Redesigning a minibinder against arsenate reductase, one variant at a time

Target, arsenate reductase from Polynucleobacter: MKTYNILFLCTHNSGRSIIAEALASTQAKGKFTGYSAGSTPGDTVSPYAIEIAKEHGYDLSKLRSKSWDEYALPDAPHMDFIITVCDNAAGEECPYWPGNPAVAHWGFPDPSLVEGSEEKKRQAYKDVMVGLKKRIDILADLPDESLDSLNIKAIHSQV
Starting binder, an 88-residue minibinder: SRRRREIRRRYRRVVKRFRKLAKEKGMSKETVKEVLEALEDLVEDLENPNVGFIDLVILIHMLKDEDEEVREKFYEFLEEFVEEVKEL

Modelled complex:
């Protein structure tokens, strides 16, 4: 079975993209290896995102907020898909990585902006997790030839 | 830009047609919300110069368990929309 690398991008790499990394790596039956990065990475990963990653069995030692520049290095893994997970509809500027445009944009509200009880905050991150899981599960169920036609190499060759 | 305005105008037509169909077929509010959210992702893909069709595949699969008429009519709305955007 071929394994595909997916890079999830948001601005700070603290919540939404972290959750996506964990889900792609654990919930896709070995079809994906998830990675994440930010254009302006924060200092820490959200404890609520860590909680979700832990619940799904992800190796927590891999979780850190990091710059997309790490994935431009010569020894970085090759990415088959790059997907943004920010909220353009709310006026958030989704990161644009010159030379490495995303092949899809999955808009999600920033859960770190939710105020209130700890339960409310957790629920905001879980809502994002649910939406990400639905999309990742659909991609994971596709045959390899379908995924090969949708990846960065195939998309860029059309341009 | 002009292209983005034209895409958004056609998008609103697809939304209106889908909401009418969804109401007629009694689709759950949860499913309607999810489809509209994924449709917005597709619109945003099409507004950018590097177009990915992953979100089109996601939309089709989100409806796989719905009534056959819903699937067929929505697929027609999507085909028309994508073809019109290609002409812009």
């Amino acid at each position: 079975m071929k394994t595909y690398n997916i890079l999830f991008l948001c601005t700070h790499n603290s919540g939404r993209s972290i959750i996506a990394e964990a889900l792609a790596s654990t919930q896709a039956k070995g079809k994906f290896t998830g990675y994440s990065a930010g254009s302006t990475p924060g200092d820490t990963v959200s404890p609520y995102a860590i909680e979700i990653a832990k619940e799904h069995g992800y190796d927590l030692s891999k979780l850190r907020s990091k710059s997309w520049d790490e994935y431009a290095l010569p020894d970085a893994p090759h990415m088959d898909f790059i997907i943004t997970v920010c909220d353009n509809a709310a006026g958030e500027e989704c990161p644009y990585w010159p030379g490495n445009p995303a092949v899809a944009h999955w808009g999600f509200p920033d859960p770190s902006l939710v105020e209130g009880s700890e339960e409310k905050k957790r629920q905001a991150y879980k809502d994002v997790m649910v939406g990400l899981k639905k999309r990742i599960d659909i991609l994971a169920d596709l045959p390899d030839e379908s995924l090969d036609s949708l990846n960065i190499k195939a998309i860029h060759s059309q341009v | 830009s002009r292209r983005r305005r034209e895409i958004r105008r056609r998008y609103r037509r697809v939304v209106k047609r889908f909401r009418k169909l969804a109401k007629e077929k009694g689709m759950s509010k949860e499913t309607v919300k999810e489809v509209l959210e994924a449709l917005e992702d597709l619109v945003e893909d099409l507004e950018n110069p590097n177009v990915g069709f992953i979100d089109l595949v996601i939309l089709i699969h989100m409806l796989k368990d719905e009534d056959e008429e819903v699937r067929e009519k929505f697929y027609e709305f999507l085909e028309e929309f994508v073809e019109e955007v290609k002409e812009l």

Arsenate reductases convert arsenate to arsenite, a step in arsenic detoxification. Nothing described here has been made or tested at the bench: the structures are models, and every effect on binding is a prediction.

The site on the target combines two kinds of surface. One is polar and partly charged: Lys134 and Arg135 on a helix, Asn88 on another, and the strand residues His105 and Trp106, whose neighbourhood also offers backbone groups for hydrogen bonding. The other is greasy, built from Phe81, Val103, Ala104, Ile138, Leu139, Leu142 and Leu150. Loop residues, including Tyr96 and the stretch from Lys153 to His156, complete the site.

The starting binder meets this surface mainly with its second and third helices. Helix 2 supplies acids: Glu34 pairs with target Lys134, Asp41 with target Arg135, and Glu44 and Asp45 both hydrogen-bond at His105. Helix 3 supplies Ile54, Val57, Ile58 and His61, which pack against the greasy residues and Trp106, while Asp55 hydrogen-bonds to Trp106. Each variant below is compared with the parent, meaning the best design so far.

1. The binder is changed by p.Glu34Asp, on helix 2. In the parent, Glu34 lies against target Lys134 and forms a salt bridge with it. What follows for binding is a predicted enhancement, and the swap is carried forward. Asp34 keeps both the packing and the salt bridge, as expected when one acid replaces another opposite a lysine. The contacts therefore account for why nothing is lost, but not for the gain.

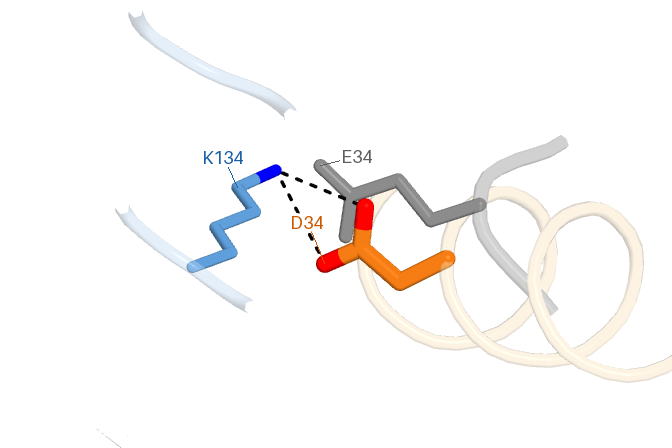
Close-up of p.Glu34Asp beside target Lys134, with the old side chain in gray, the new one in orange and the target residue in blue. Here and below, any dashes link polar atoms that lie close in one sampled model; the text follows the consensus of the predictions, so the two can differ.

2. Three swaps go in together: p.Arg8Phe on helix 1, p.Phe53Pro in the loop before helix 3, and p.Glu79Arg on helix 4. In the parent, Arg8 and Glu79 have no lasting contact with the target, and Phe53 only grazes Leu150 and Gln158. If you make these three changes in this binder, predicted binding to the target goes down, and by a large margin, so the parent stays as it was. The model does not place this variant reliably on the target, so its new contacts cannot be read. Nor can the loss be assigned to any one of the three swaps.

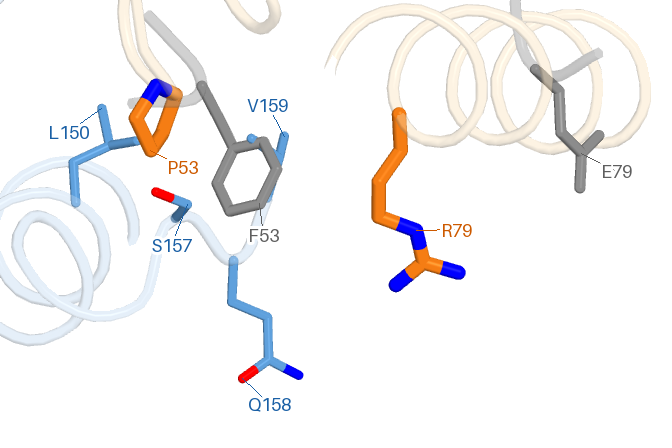
Close-up of p.Phe53Pro and p.Glu79Arg, with target residues Leu150, Ser157, Gln158 and Val159.

3. The next swap is p.Asp41Glu, on helix 2. Asp41 is busy in the parent: it packs on target His105 and Trp106, forms a salt bridge with Arg135, and its side chain hydrogen-bonds to the backbone of Gly107. When you put p.Asp41Glu into the binder, affinity for the target is predicted to fall steeply, and the parent is kept. Again there is no dependable placement from which to read contacts. Glutamate has the same charge but a longer side chain, so the likely problem is size rather than charge.

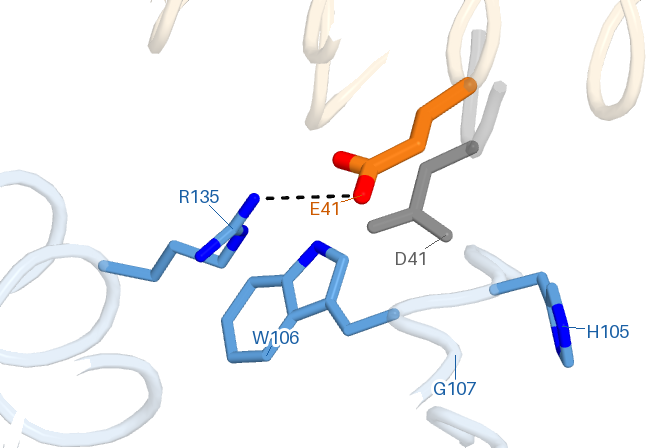
Close-up of p.Asp41Glu, with target residues His105, Trp106, Gly107 and Arg135.

4. This variant carries p.Leu56Ile, on helix 3. Leu56 has no steady contact with the target in the parent, and the swap exchanges one greasy side chain for another of equal size but different branching. In the p.Leu56Ile variant, the predicted interaction with the target is greatly weakened, and the swap is not kept. The model gives no trustworthy pose, and the parent's contacts offer no explanation for so large an effect.

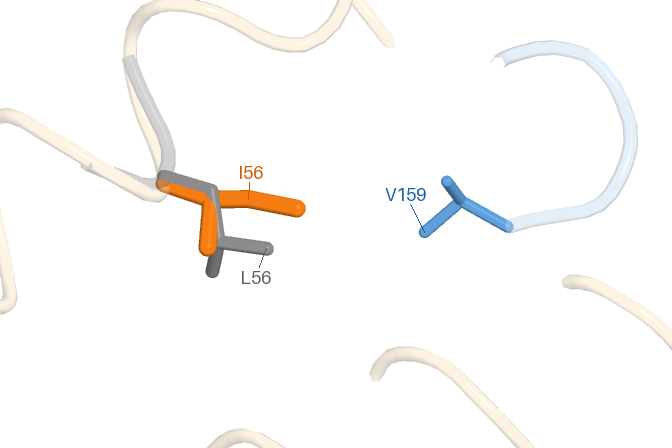
Close-up of p.Leu56Ile, with target Val159.

5. Also on helix 3, p.Asp55Asn replaces an acid with its neutral amide counterpart. In the parent, the Asp55 side chain hydrogen-bonds to target Trp106. Swapping in p.Asp55Asn is predicted to leave the binder a stronger binder of the target, and it joins the parent. Asn55 keeps the bond to Trp106 and adds one from its side chain to the backbone of His105. The probable reason is that an amide can both donate and accept hydrogen bonds, which suits a spot offering more than one polar partner.

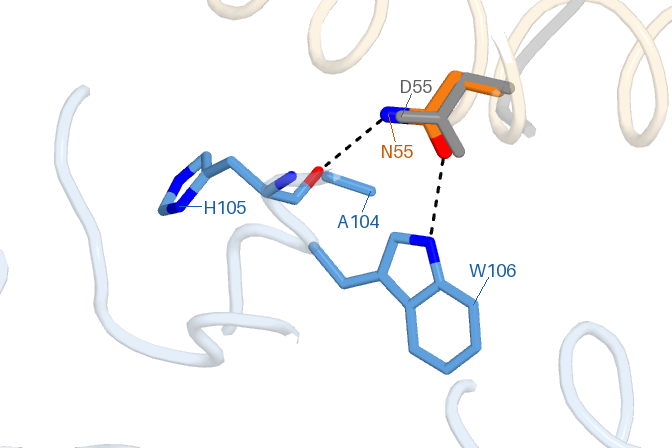
Close-up of p.Asp55Asn, with target residues Ala104, His105 and Trp106.

6. The binder is changed by p.Asp45Thr, near the end of helix 2. The Asp45 side chain hydrogen-bonds to the backbone of target His105 in the parent. What follows for binding is a large predicted impairment, and the parent stands. Thr45 only brushes His105, without the hydrogen bond, and at a distance Val57 of the binder loses its packing on target Leu150. Threonine is polar but shorter and uncharged, and it seems not to replace what the carboxylate was doing.

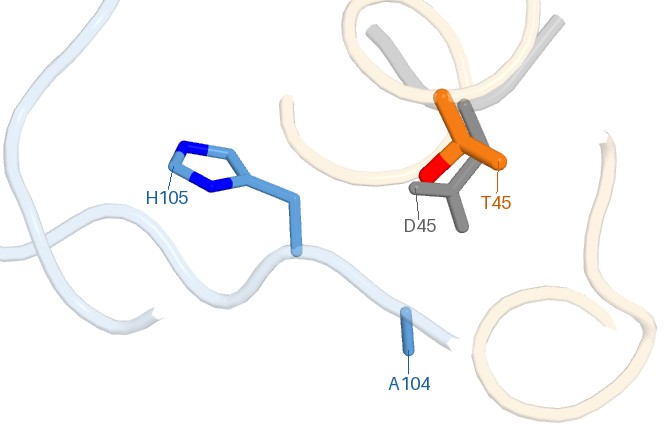
Close-up of p.Asp45Thr, with target residues Ala104 and His105.

7. The same position now receives p.Asp45Gly, which takes away the side chain altogether, and with it the group that bonds to the His105 backbone. If you make p.Asp45Gly in this binder, predicted binding to the target goes down, once more by a lot, and the parent is unchanged. Gly45 has no steady contact with the target. The simplest inference is that the aspartate's hydrogen bond matters here, although glycine can also loosen a helix.

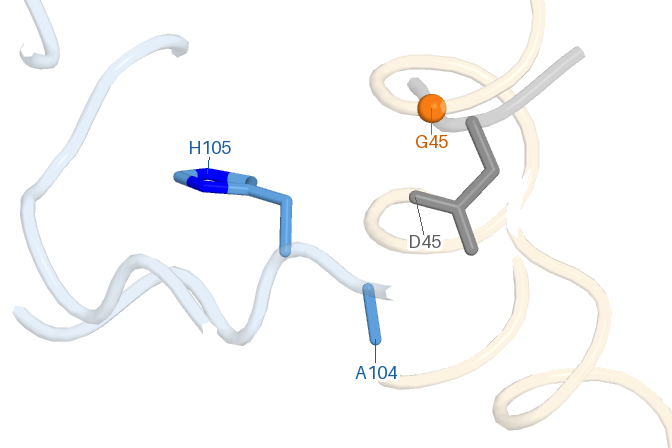
Close-up of p.Asp45Gly, with target residues Ala104 and His105.

8. Attention moves to the greasy part of the site with p.Ile54Thr, at the start of helix 3. Ile54 of the parent packs on target Phe81, Ala104, Leu139 and Leu150. When you put p.Ile54Thr into the binder, affinity for the target is predicted to fall sharply, and the swap is dropped. Thr54 still packs on Ala104 and Leu139 but loses Phe81 and Leu150. Glu44 of the binder gains a hydrogen bond to His105, which evidently does not compensate. A smaller, more polar side chain is probably a poor match for such hydrophobic surroundings.

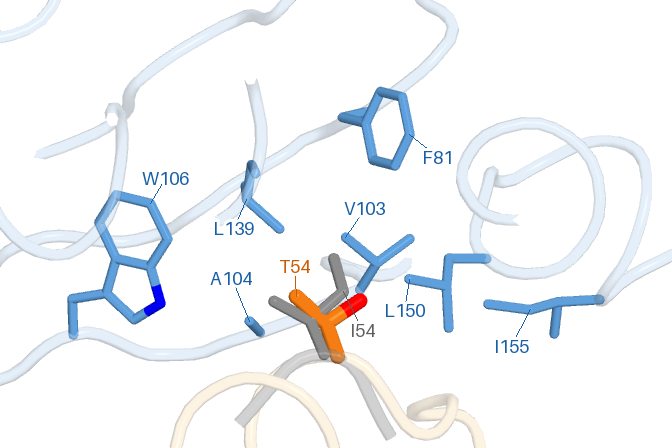
Close-up of p.Ile54Thr, with target residues Phe81, Val103, Ala104, Trp106, Leu139, Leu150 and Ile155.

9. Three swaps are combined: p.Asp34Gln, p.Phe53Ile and p.Asn55Asp, the last restoring the starting residue. In the parent, Asp34 packs on and salt-bridges target Lys134, Phe53 has no steady contact, and Asn55 hydrogen-bonds to Trp106 and to the backbone of His105. In this triple variant, the predicted interaction with the target is greatly weakened, and the parent is retained. No reliable pose comes out of the model. Glutamine cannot form the salt bridge to Lys134, which may contribute, but the three effects cannot be separated.

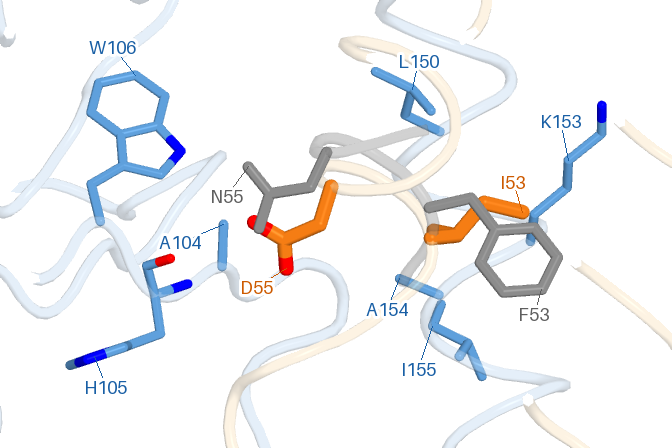
Close-up of p.Asn55Asp and p.Phe53Ile, with target residues Ala104, His105, Trp106, Leu150, Lys153, Ala154 and Ile155.

10. Position 53 is now varied alone, with p.Phe53Leu. Phe53 sits in the loop before helix 3 and has no lasting contact with the target in this parent. Swapping in p.Phe53Leu is predicted to leave the binder about as good a binder of the target, so the parent keeps its phenylalanine. Leu53 does pack on target Leu150, greasy against greasy, but this one added contact seems to bring little.

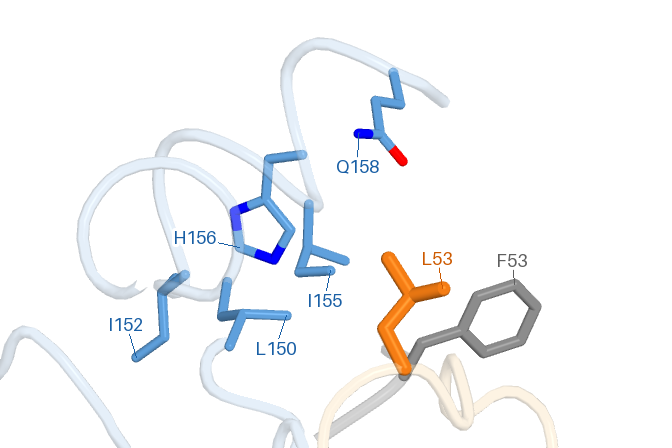
Close-up of p.Phe53Leu, with target residues Leu150, Ile152, Ile155, His156 and Gln158.

11. The binder is changed by p.Asp41Glu again, this time in a parent that already carries Asn55. Asp41 makes the same contacts as before: packing on His105 and Trp106, a salt bridge with Arg135, and a side-chain hydrogen bond to the Gly107 backbone. What follows for binding is, as before, a large predicted impairment, and the parent stays. This time the contacts can be read. Glu41 keeps the salt bridge and the packing on Trp106 but loses His105 and the bond to Gly107. The longer acid apparently cannot satisfy all the partners at once.

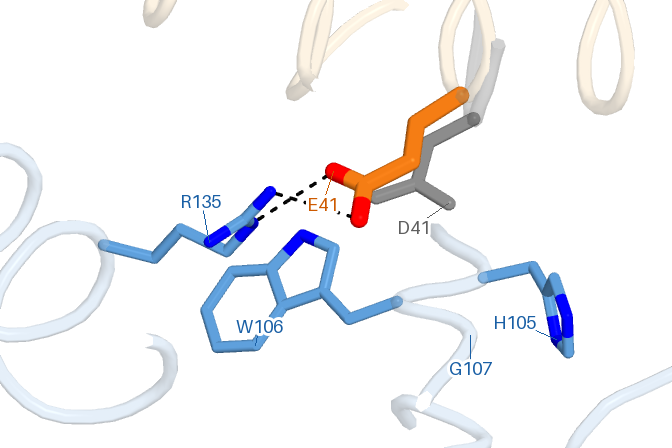
Close-up of p.Asp41Glu in the later parent, with target residues His105, Trp106, Gly107 and Arg135.

12. One position earlier on helix 2 comes p.Glu40Ala, which removes a charge and most of a side chain. Glu40 of the parent makes only marginal contact with target Ala89. If you make p.Glu40Ala in this binder, predicted binding to the target stays roughly put, and the parent is not updated. Ala40 has no steady contact with the target. Little was held here, so there was probably little to lose.

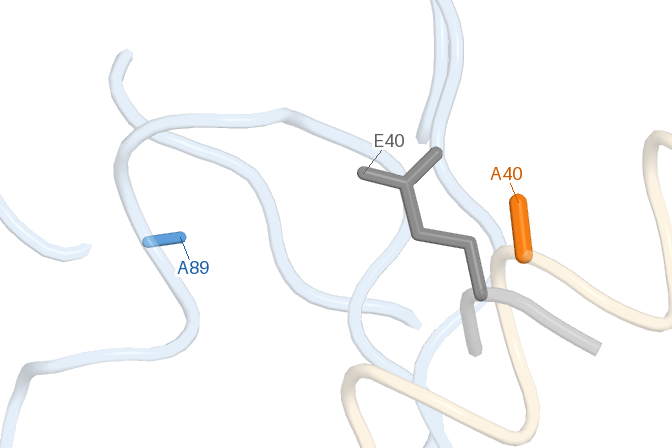
Close-up of p.Glu40Ala, with target Ala89.

13. Position 41 returns with p.Asp41Gly, which strips away the side chain that packs on His105 and Trp106, bridges to Arg135 and bonds to the Gly107 backbone. When you put p.Asp41Gly into the binder, affinity for the target is predicted to drop heavily, and the swap is rejected. Gly41 retains only a faint touch on His105. Losing both the charge facing Arg135 and the hydrogen bond to Gly107 is a plausible cause.

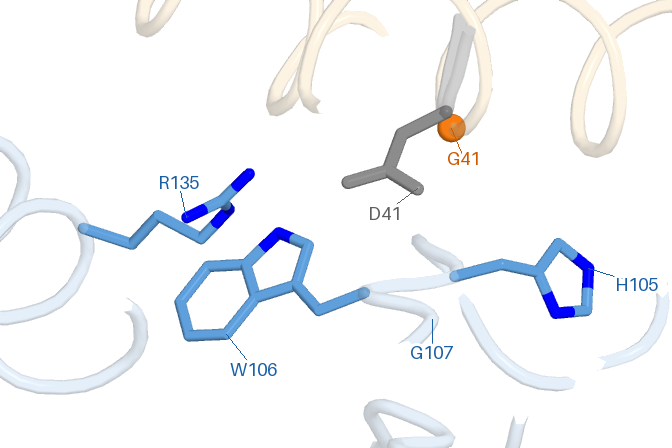
Close-up of p.Asp41Gly, with target residues His105, Trp106, Gly107 and Arg135.

14. Still on helix 2, p.Glu44Val trades an acid for a small greasy residue. In the parent, Glu44 packs on target Asn88 and His105 and hydrogen-bonds to Asn88. In the p.Glu44Val variant, the interaction with the target is predicted to be strengthened, and valine enters the parent. Val44 still packs on Asn88 and His105 but gives up the hydrogen bond. Perhaps packing counts for more here than a charge with no basic partner among its contacts.

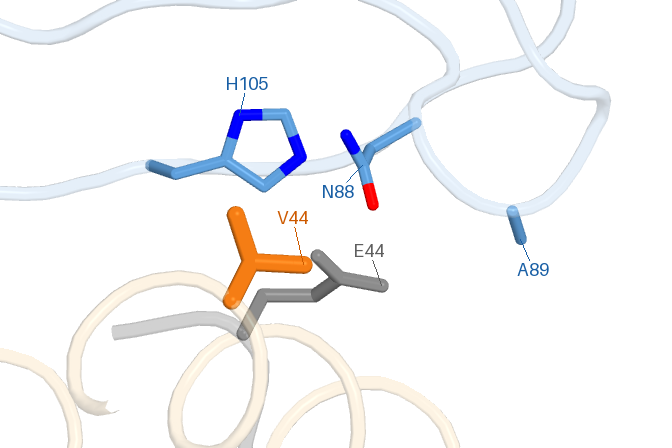
Close-up of p.Glu44Val, with target residues Asn88, Ala89 and His105.

15. Three swaps arrive together: p.Tyr11Gln on helix 1, p.Val51Ala in the loop, and p.Leu56Ile, seen earlier by itself. In the parent, Tyr11 and Leu56 have no steady contact with the target, and Val51 barely reaches Val103. Swapping in all three is predicted to leave the binder a stronger binder of the target, and all three are carried forward. Gln11 still touches nothing, but Ala51 shares a backbone-to-backbone hydrogen bond with target Ile155, and Ile56 packs on that same residue. Elsewhere in the binder, Leu46 now packs on Ile155 and hydrogen-bonds through its backbone to His156, and Asn50 bonds to Tyr96, while Ile54 gives up Leu150. The gain probably reflects this wider contact with the target's 155–156 loop, but it belongs to the set and not to any single swap.

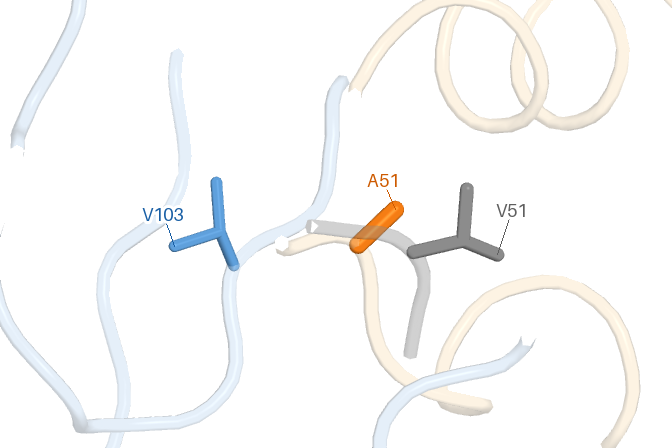
Close-up of p.Val51Ala, with target Val103.

16. The binder is changed by p.Phe53Pro, now on its own. In the new parent, Phe53 has found partners, packing on target Lys153, Ala154 and Ile155. What follows for binding is, by prediction, no clear net effect, and phenylalanine stays. Pro53 packs on Leu150 instead. Ile54 regains Leu150 and Lys86 packs on His156, while Asn50 loses its bond to Tyr96. Gains and losses appear to offset one another.

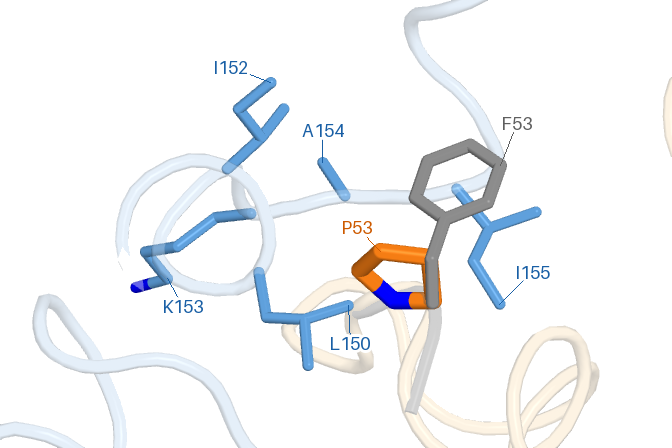
Close-up of p.Phe53Pro, with target residues Leu150, Ile152, Lys153, Ala154 and Ile155.

17. Another member of the earlier triple, p.Glu79Arg on helix 4, is also taken alone. It reverses a charge at a position that has no steady contact with the target. If you make p.Glu79Arg in this binder, predicted binding to the target stays about level, and the parent is kept. Arg79 touches nothing either. The one change is at Asn50, whose hydrogen bond moves from Tyr96 to the backbone of Gly99. A residue this far from the target has little direct say in binding.

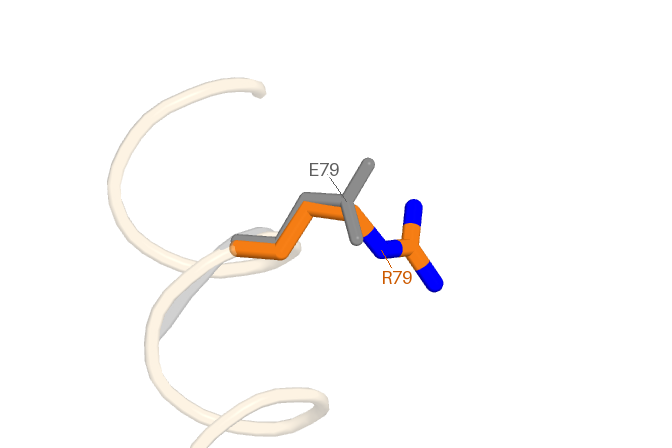
Close-up of p.Glu79Arg, with no target residue near enough to be drawn.

18. Last on helix 4 is p.Lys86Glu, another charge reversal, this time at a residue in contact. The Lys86 side chain packs on target Ile155 and hydrogen-bonds to its backbone. When you put p.Lys86Glu into the binder, affinity for the target is predicted to hold at about the same level, and lysine remains. Glu86 hydrogen-bonds to His156 and packs on Val159, and the backbone of Asn48 also bonds to His156. One set of contacts seems to stand in for another.

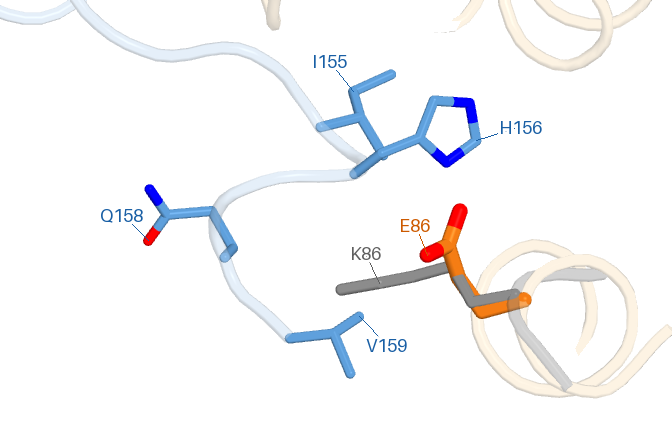
Close-up of p.Lys86Glu, with target residues Ile155, His156, Gln158 and Val159.

The best design is therefore the parent that emerged from variant 15, carrying Gln11, Asp34, Val44, Ala51, Asn55 and Ile56. It is predicted to bind far better than the starting binder.

Final binder: SRRRREIRRRQRRVVKRFRKLAKEKGMSKETVKDVLEALEDLVVDLENPNAGFINIVILIHMLKDEDEEVREKFYEFLEEFVEEVKEL

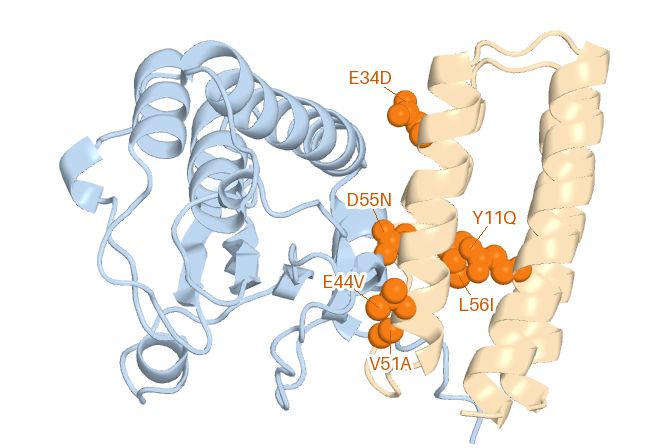
The whole final complex, with the target in pale blue, the binder in pale orange and the side chains that differ from the start as orange spheres.

What does this target want from a binder? The predictions favor short acids at three places on helix 2. Aspartate at 34 faces Lys134 and is preferred to glutamate. Aspartate at 41 serves Arg135, the Gly107 backbone, His105 and Trp106 together, and neither glutamate nor glycine replaces it. Aspartate at 45 holds the His105 backbone, where threonine and glycine both fail. An acid is not favored everywhere, however: at 44, beside Asn88 and His105, valine is predicted to do better than glutamate.

On helix 3, the predictions favor asparagine at 55, which bonds to both Trp106 and the His105 backbone, and a fully greasy side chain at 54, among Phe81, Ala104 and Leu139. Val57, Ile58 and His61 complete the packing on that helix, but they were never varied, so their importance is inferred from contacts alone.

Around target residues 155 and 156, contact from Leu46, Ala51 and Ile56 accompanies a predicted gain, though Gln11 came in with the same set. Isoleucine at 56 calls for caution, since alone in an earlier parent it came with a large predicted loss. A swap judged in one background may need judging again in another.

Positions 40, 79 and 86 tolerate the single changes tried, as does 53 with leucine or proline, so they are freer to serve other needs such as folding or solubility. What the predictions advise against is lengthening or deleting the acid at 41, removing the one at 45, or putting a polar residue at 54.